Variants of a nanobody designed against the Mucor RNA helicase dbp10

The starting design is a 115-residue nanobody (VHH) modelled against a sequence from the ATP-dependent RNA helicase dbp10 of Mucor, possibly a single domain of it. All structures and binding outcomes described here are computed, and none is measured.

Target sequence: MAHSNLPQPAIFNHVKHHYDELTTTLQPFLDRHAPNASKLTIDDDNVGRGLICAFANGSSKIEGVMLYLKKPEIQRYLEKQGYKCTPCPASTVIQCVMTNKSSSSLAKL

Starting design: QLQLVESGGGLVQAGGSMRLSCAASRNIDLYTMGWHRQAPGKQRELVAKIFLQATHYADSVKGRFTISRDNTKNTVYLQMNSLKVEDTAVYYCAARVIETGKYYWGQGTQVTVSS

A model of the two together, with the target as the first chain:
Amino acid sequence: MAHSNLPQPAIFNHVKHHYDELTTTLQPFLDRHAPNASKLTIDDDNVGRGLICAFANGSSKIEGVMLYLKKPEIQRYLEKQGYKCTPCPASTVIQCVMTNKSSSSLAKL
Amino acid sequence: QLQLVESGGGLVQAGGSMRLSCAASRNIDLYTMGWHRQAPGKQRELVAKIFLQATHYADSVKGRFTISRDNTKNTVYLQMNSLKVEDTAVYYCAARVIETGKYYWGQGTQVTVSS
Repeated sequence: MAHSNLPQPAIFNHVKHHYDELTTTLQPFLDRHAPNASKLTIDDDNVGRGLICAFANGSSKIEGVMLYLKKPEIQRYLEKQGYKCTPCPASTVIQCVMTNKSSSSLAKL
Repeated sequence: QLQLVESGGGLVQAGGSMRLSCAASRNIDLYTMGWHRQAPGKQRELVAKIFLQATHYADSVKGRFTISRDNTKNTVYLQMNSLKVEDTAVYYCAARVIETGKYYWGQGTQVTVSS
């Protein structure tokens, strides 16, 4: 209830916001930062928003964005793109590392 | 270890303003920084948090409180306006490690709002 005011069907508004977050925020963030990241992390804010961060390879710089997507939704999206995601012990953080499909191109040969 | 030192608390009249500061011993870019508070007999609750430029506020303080940071000073601020008696609490600075989710806490600063 927190993010929509219901003069419209609440289900339609949530679906539209979900799709918009994937296309306007999450995928552009991945396109910009994931190629140079050694890992990504996913967390939540306990009020229905997810946080994704990219840890630059060879650097202490962190890039991140808040999303109107829940942590499981972000995780499924990353796993479909080839990430392996592992929860951190005793925390809500999930660490995700890309499985290199270019390395598995030896299986193509 | 990260150390967090709060300052700026004290006594203030209802309707007044106060600014809290939290000085960190390390670069705050690696943490989600926040303020929590605990009133007598109540559980500690999130007040505000900041990561990069993204902020979040508890509903009870929206429009009255503002969290901000100065990375050159490794300091996070809580500007509290239009204070109410129900804002009386010990305010704690918190840092959550982005990579792991581990928390570090300050010792707290008392804020007392008198009617």

Residues are numbered sequentially along each chain, not by an antibody scheme. All three binding loops (CDRs) meet the target. In CDR1, Leu30 rests on target Ile62. In CDR2, Phe51, Leu52 and Ala54 cover a largely nonpolar strand surface formed by target Leu51, Cys53, Gly64 and Met66, while binder Lys49 and His56 face a target loop carrying Asp45, Val47 and Arg49. In CDR3, Arg96 and Glu99 form salt bridges with target Asp43 and Lys39, respectively. Between them, binder Ile98 lies against target Cys53 and Ile62, and nearby Thr100 makes a backbone hydrogen bond to target Ser91.

(1) With glutamate 99 changed to asparagine, the binder likely ranks far below the starting design. Binder Glu99 pairs with target Lys39, lies against Phe55 and makes a backbone hydrogen bond to Gln95. Asparagine is shorter and neutral, so lost reach or charge may be responsible, but the mutant has no reliable pose to inspect.

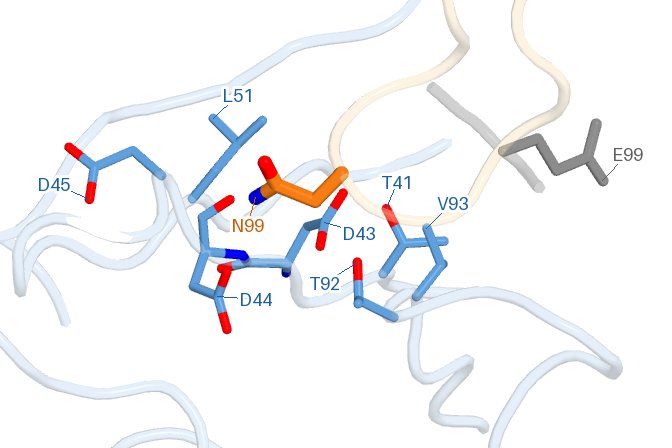
Glutamate 99 to asparagine, laid onto the earlier pose near target Thr41, Asp43 and Val93, with the old side chain gray, the new one orange and target residues blue. Throughout, dashed lines are the polar contacts of just the one model drawn; only those that persist from model to model count as bonds in the text.

(2) Histidine 56 to phenylalanine, together with glutamate 99 to leucine, probably brings a large loss in predicted affinity. Both new side chains are nonpolar, so neither the hydrogen bond from binder His56 to target Arg49 nor the salt bridge to target Lys39 can be reproduced. The binder cannot be placed with confidence, and the two effects are not separable.

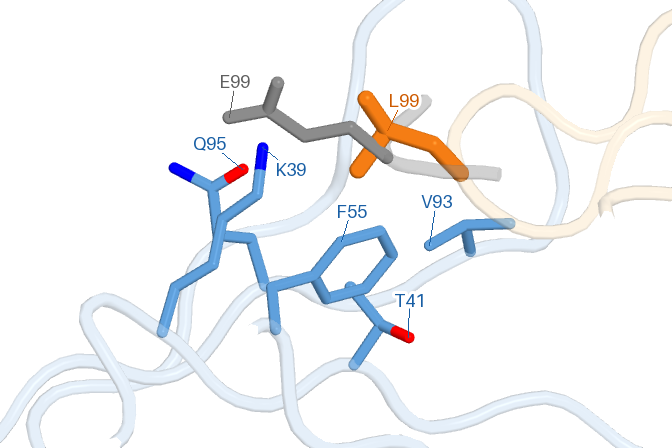
Glutamate 99 to leucine, with target Lys39, Phe55 and Gln95.

(3) Following mutation of glutamate 99 to serine and threonine 100 to tyrosine, the modelled complex is much less stable. Serine cannot form the salt bridge to target Lys39, and tyrosine adds bulk where CDR3 bonds to target Ser91. Either could matter, and no dependable binding geometry emerges.

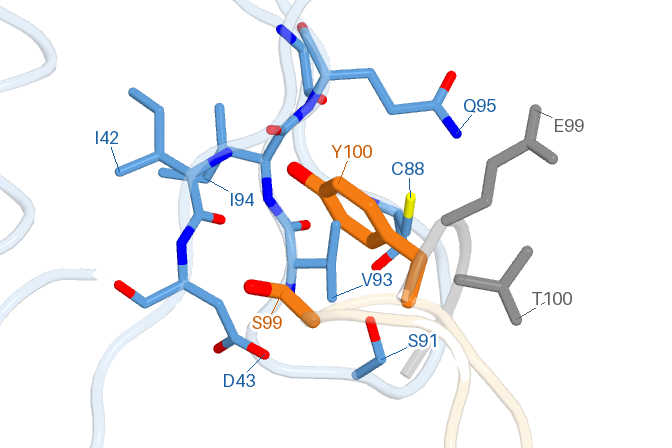
Glutamate 99 to serine and threonine 100 to tyrosine, overlaid on the earlier pose near target Ser91, Val93 and Gln95.

(4) Glutamate 99 to glycine, compared with the starting design, is predicted to reduce affinity sharply. Glycine leaves no side chain to meet target Lys39 or Phe55 and may also loosen the loop, although the mutant's position is too uncertain to confirm this.

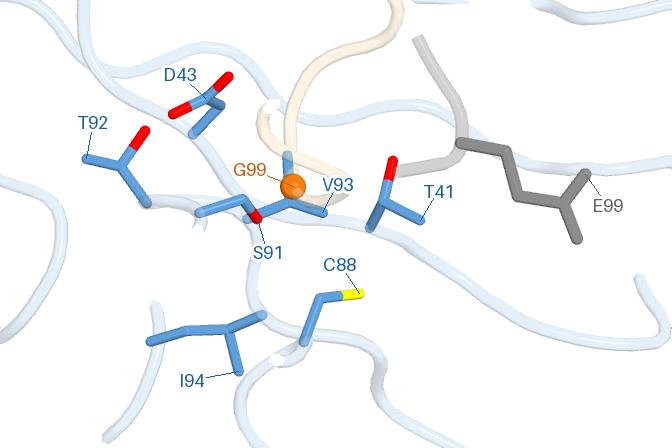
Glutamate 99 to glycine, overlaid on the earlier pose near target Thr41, Ser91 and Val93.

(5) Histidine 56 to asparagine leaves the computed stability of the complex about unchanged. Binder His56 touches target Val47 and hydrogen bonds to Arg49, whereas Asn56 bonds to the backbone of target Asp45. One hold on this loop appears to substitute for another, and the starting design is retained.

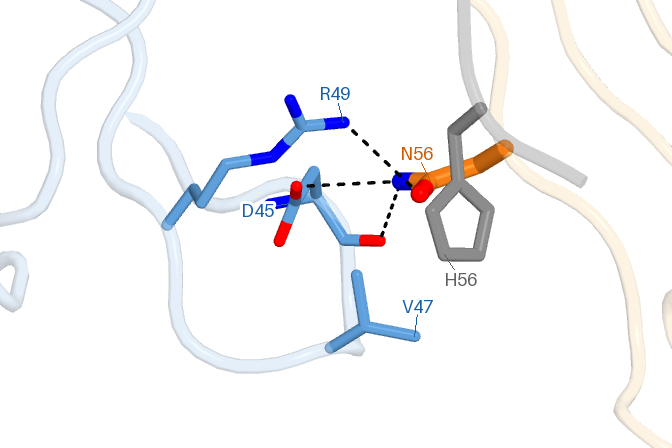
Histidine 56 to asparagine, with target Asp45, Val47 and Arg49.

(6) With glutamate 99 changed to aspartate and threonine 100 to asparagine, the binder likely ranks far below the starting design. No trustworthy pose is obtained. Aspartate keeps the charge but is one methylene shorter, so reach toward target Lys39 and Phe55 may matter here, although the second mutation confounds that reading.

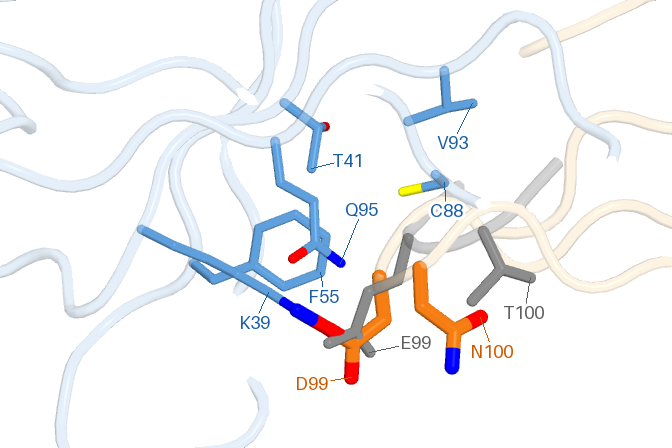
Glutamate 99 to aspartate and threonine 100 to asparagine, with target Lys39, Phe55 and Gln95.

(7) Leucine 30 to serine, together with histidine 56 to threonine, probably gives a gain in predicted affinity. Binder Ser30 only grazes target Ile62, on which leucine rested, and binder Thr56 keeps the contact with target Val47 without bonding to Arg49 in this model. These reduced contacts do not explain the gain, and neither mutation can be credited alone. Both are carried forward in the best design so far.

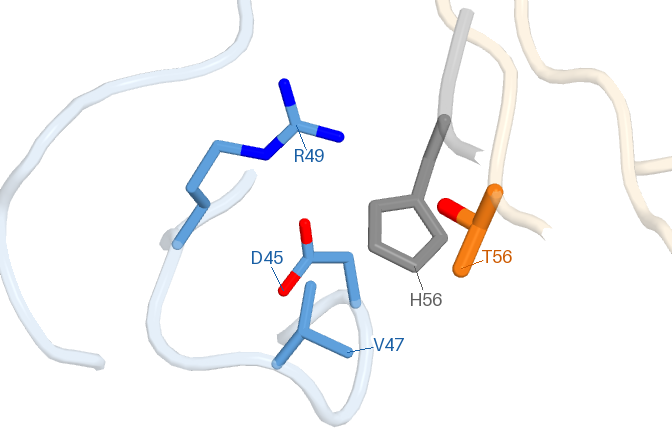
Histidine 56 to threonine, with target Asp45, Val47 and Arg49.

(8) Following mutation of leucine 52 to phenylalanine and glutamate 99 to proline, the modelled complex is much less stable than that of mutant 7. A ring may fit poorly where binder Leu52 meets target Gly64, while proline removes the charge facing target Lys39 and constrains the backbone near Gln95. Without a well-defined pose, both explanations remain tentative.

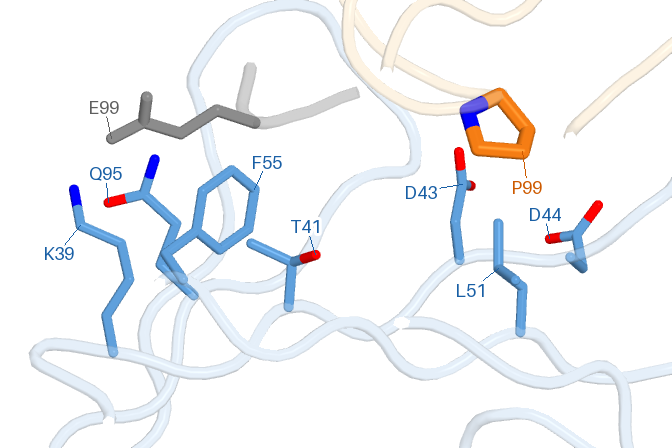
Glutamate 99 to proline, overlaid on the earlier pose near target Lys39, Phe55 and Gln95.

(9) Glutamate 99 to leucine alone, compared with the best design so far, is predicted to reduce affinity greatly. The mutant finds no convincing position on the target. In this background, a nonpolar side chain apparently cannot replace glutamate's interactions with target Lys39 and Phe55.

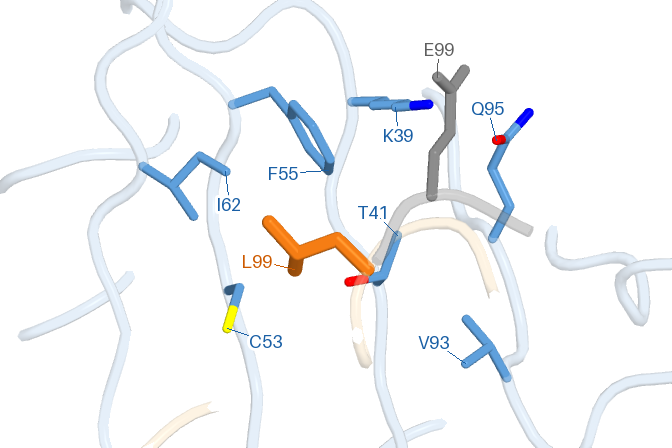
Glutamate 99 to leucine, with target Lys39, Thr41, Phe55 and Gln95.

(10) Isoleucine 98 to phenylalanine strongly destabilizes the computed complex. In the best design so far, binder Ile98 sits against target Cys53, and Phe98 keeps that contact while also reaching target Ile62. The contacts alone do not account for the loss, but a rigid ring may be harder to accommodate on these strands than an aliphatic chain.

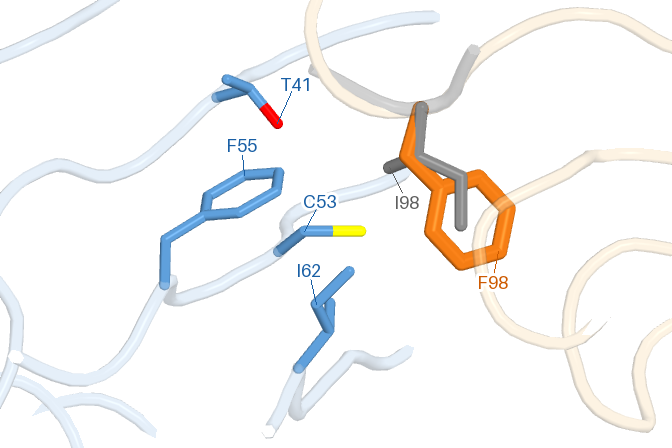
Isoleucine 98 to phenylalanine, with target Cys53, Phe55 and Ile62.

(11) With serine 30 changed to glycine, the binder likely ranks alongside the best design so far. Both residues merely brush target Ile62, suggesting that the serine side chain in CDR1 contributes little directly. Ser30 is kept.

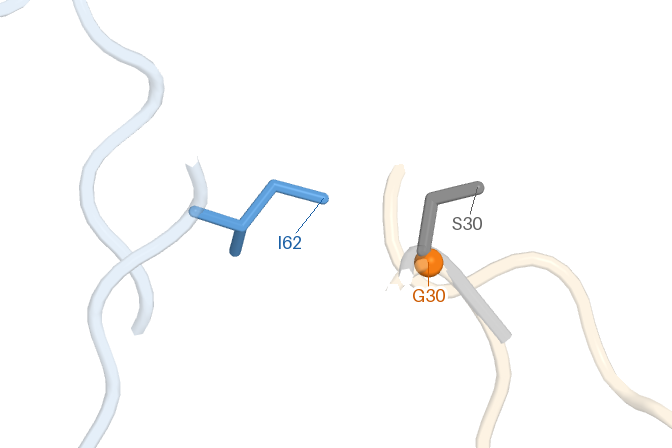
Serine 30 to glycine, with target Ile62.

(12) Alanine 54 to phenylalanine, together with arginine 96 to lysine, probably raises predicted affinity. Binder Ala54 touches only target Met66, whereas Phe54 covers both Val65 and Met66. Binder Lys96 retains arginine's salt bridge to target Asp43 and hydrogen bond to Thr92. Wider nonpolar coverage is a plausible cause, although this mutant does not isolate it. Both mutations are carried forward.

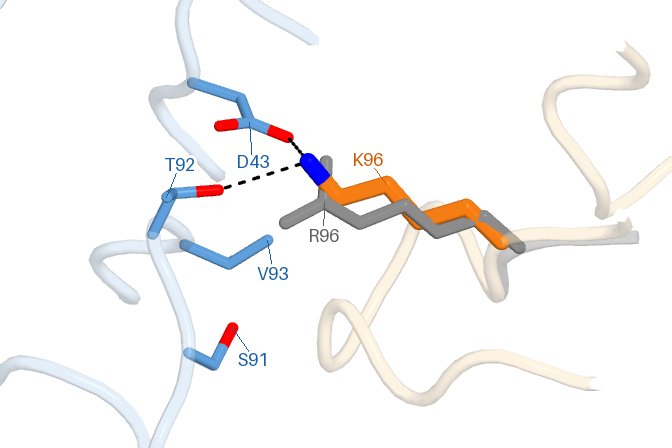
Arginine 96 to lysine, with target Asp43 and Thr92.

(13) Following mutation of threonine 56 to valine and glycine 101 to leucine, the modelled complex is much less stable than that of mutant 12. In that design, binder Thr56 touches target Val47 and also hydrogen bonds to Arg49, while binder Gly101 skims target Ser91 and Val93. Valine lacks the hydroxyl, and leucine may crowd or reshape CDR3. The pose is too uncertain to distinguish these possibilities.

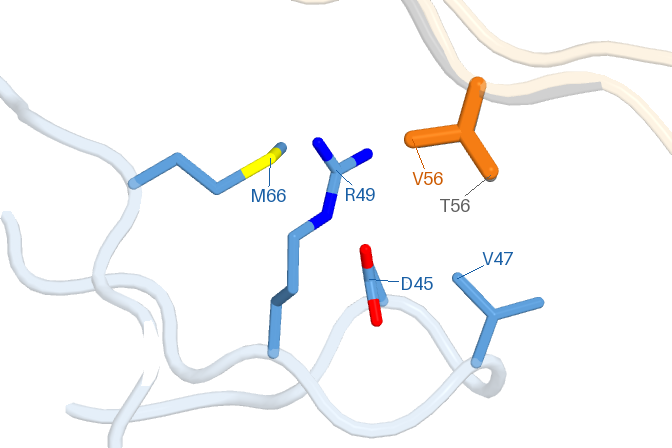
Threonine 56 to valine, overlaid on the earlier pose near target Asp45, Val47 and Arg49.

(14) Glutamate 99 to leucine, now made in mutant 12, is predicted to roughly preserve affinity. Binder Leu99 loses the salt bridge to target Lys39 but lies against Phe55 and Gln95 and keeps the backbone hydrogen bond. Binder Ile98 also gains contact with target Phe55. The contrast with mutant 9 suggests that the mutations at binder positions 54 and 96 make the interface less dependent on glutamate. Glu99 is nevertheless retained.

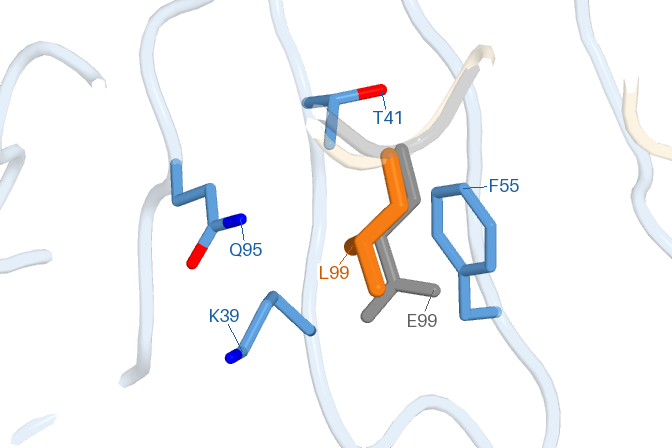
Glutamate 99 to leucine, with target Lys39, Phe55 and Gln95.

(15) Phenylalanine 51 to alanine stabilizes the computed complex. Binder Phe51 rests on target Leu51 and Cys53, whereas alanine scarcely reaches the former. New contacts appear elsewhere: binder Lys49 hydrogen bonds to target Asn46, binder Leu52 meets target Ile62, and binder Phe54 meets target Leu51. Removing the ring may let the rest of CDR2 settle more favorably. The mutation is carried forward.

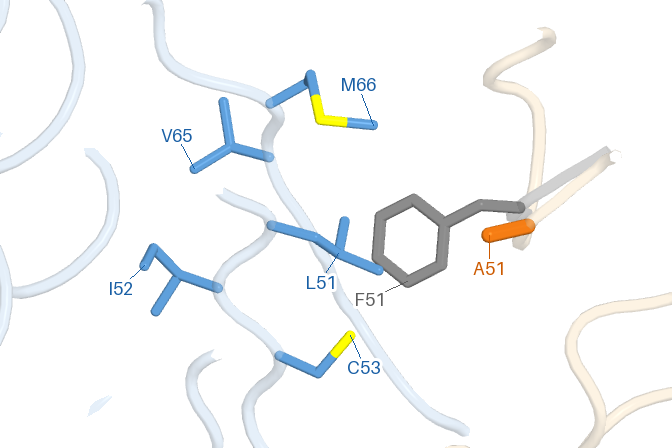
Phenylalanine 51 to alanine, with target Leu51, Cys53 and Met66.

(16) With threonine 100 changed to asparagine, the binder likely ranks alongside mutant 15, the best design so far. The hydrogen bond to target Ser91 persists, as is reasonable for a backbone interaction. Thr100 stays.

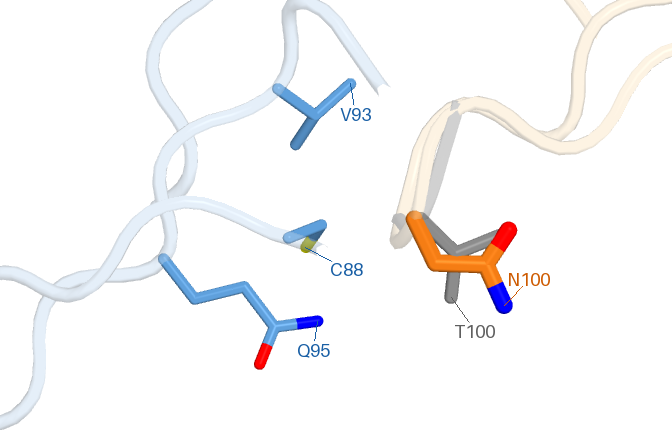
Threonine 100 to asparagine, with target Cys88, Val93 and Gln95.

(17) Lysine 96 back to arginine probably makes no real difference to predicted affinity. Either cation pairs with target Asp43 and hydrogen bonds to Thr92. This points to binder Phe54 as the likelier source of the gain in mutant 12, although the background has since changed. Lys96 is kept.

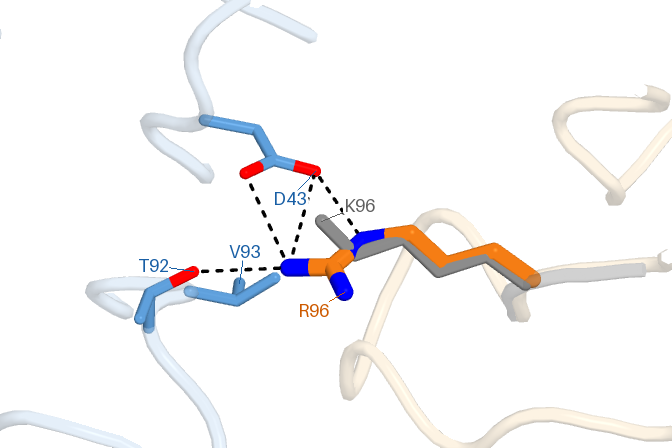
Lysine 96 to arginine, with target Asp43, Thr92 and Val93.

(18) Following mutation of threonine 100 to methionine, the modelled complex is about equally stable. The backbone hydrogen bond to target Ser91 survives a longer, nonpolar side chain, again suggesting that side-chain identity is secondary here. The mutation is not adopted.

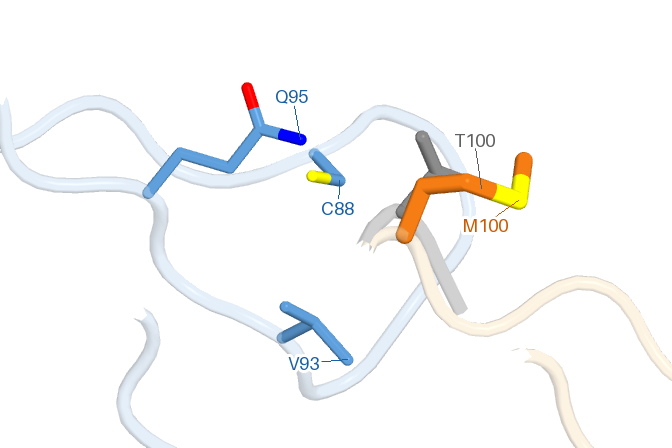
Threonine 100 to methionine, with target Cys88, Val93 and Gln95.

(19) Binder threonine 55 to proline, compared with the best design so far, is predicted to roughly preserve affinity. The backbone hydrogen bond to target Arg49 remains, presumably through the binder carbonyl, since proline has no amide hydrogen. Binder Leu52 loses contact with target Ile62, and binder Phe54 with target Gly64, at no evident cost. Threonine is retained.

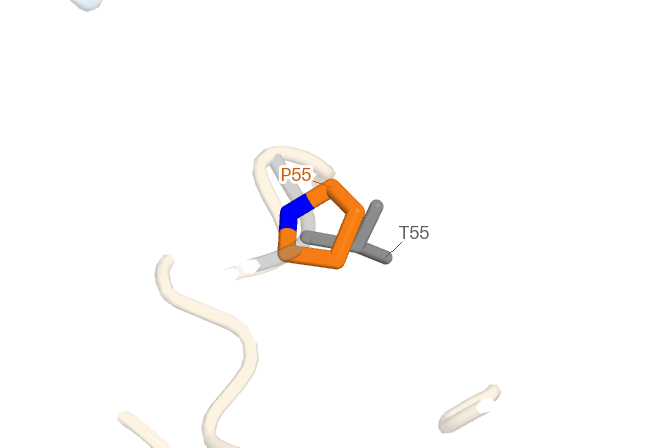
Threonine 55 to proline, with no target residue close enough to be drawn.

The best design overall is mutant 15, which has a confidently modelled interface and is predicted to bind far better than the starting design. It carries leucine 30 to serine, phenylalanine 51 to alanine, alanine 54 to phenylalanine, histidine 56 to threonine and arginine 96 to lysine.

Final design: QLQLVESGGGLVQAGGSMRLSCAASRNIDSYTMGWHRQAPGKQRELVAKIALQFTTYADSVKGRFTISRDNTKNTVYLQMNSLKVEDTAVYYCAAKVIETGKYYWGQGTQVTVSS

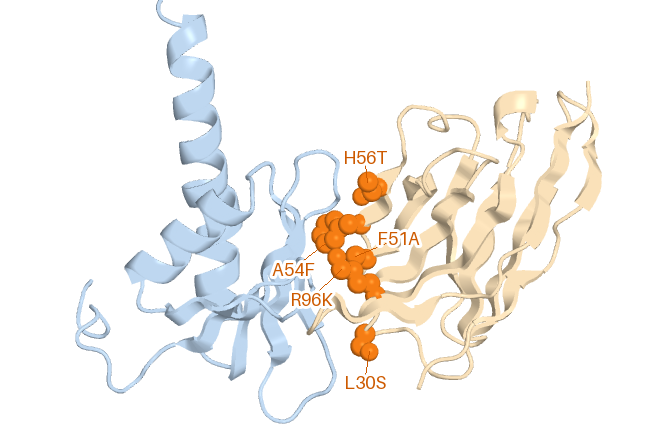
The final complex, with the target pale blue, the binder pale orange and side chains that differ from the start as orange spheres.

Against this target, the predictions favor nonpolar coverage of the strands, flanked by polar contacts. In CDR2, they favor leucine at 52 against target Ile62 and Gly64, and an aromatic ring at 54 over target Leu51 and Gly64 to Met66, paired with a small residue at binder position 51. Binder Lys49, the backbone at 55 and a polar residue such as threonine at 56 hold the target segment from Asp44 to Arg49.

In CDR3, the predictions favor lysine or arginine at 96 for target Asp43, isoleucine at 98 for target Cys53, and glutamate at 99 for target Lys39, Phe55 and Gln95. Binder position 30 accepts serine or glycine, and position 100 accepts threonine, asparagine or methionine. They disfavor phenylalanine at 98, valine at 56 combined with leucine at 101, and replacement of Glu99, which is tolerated only with leucine and only once Phe54 and Lys96 are present.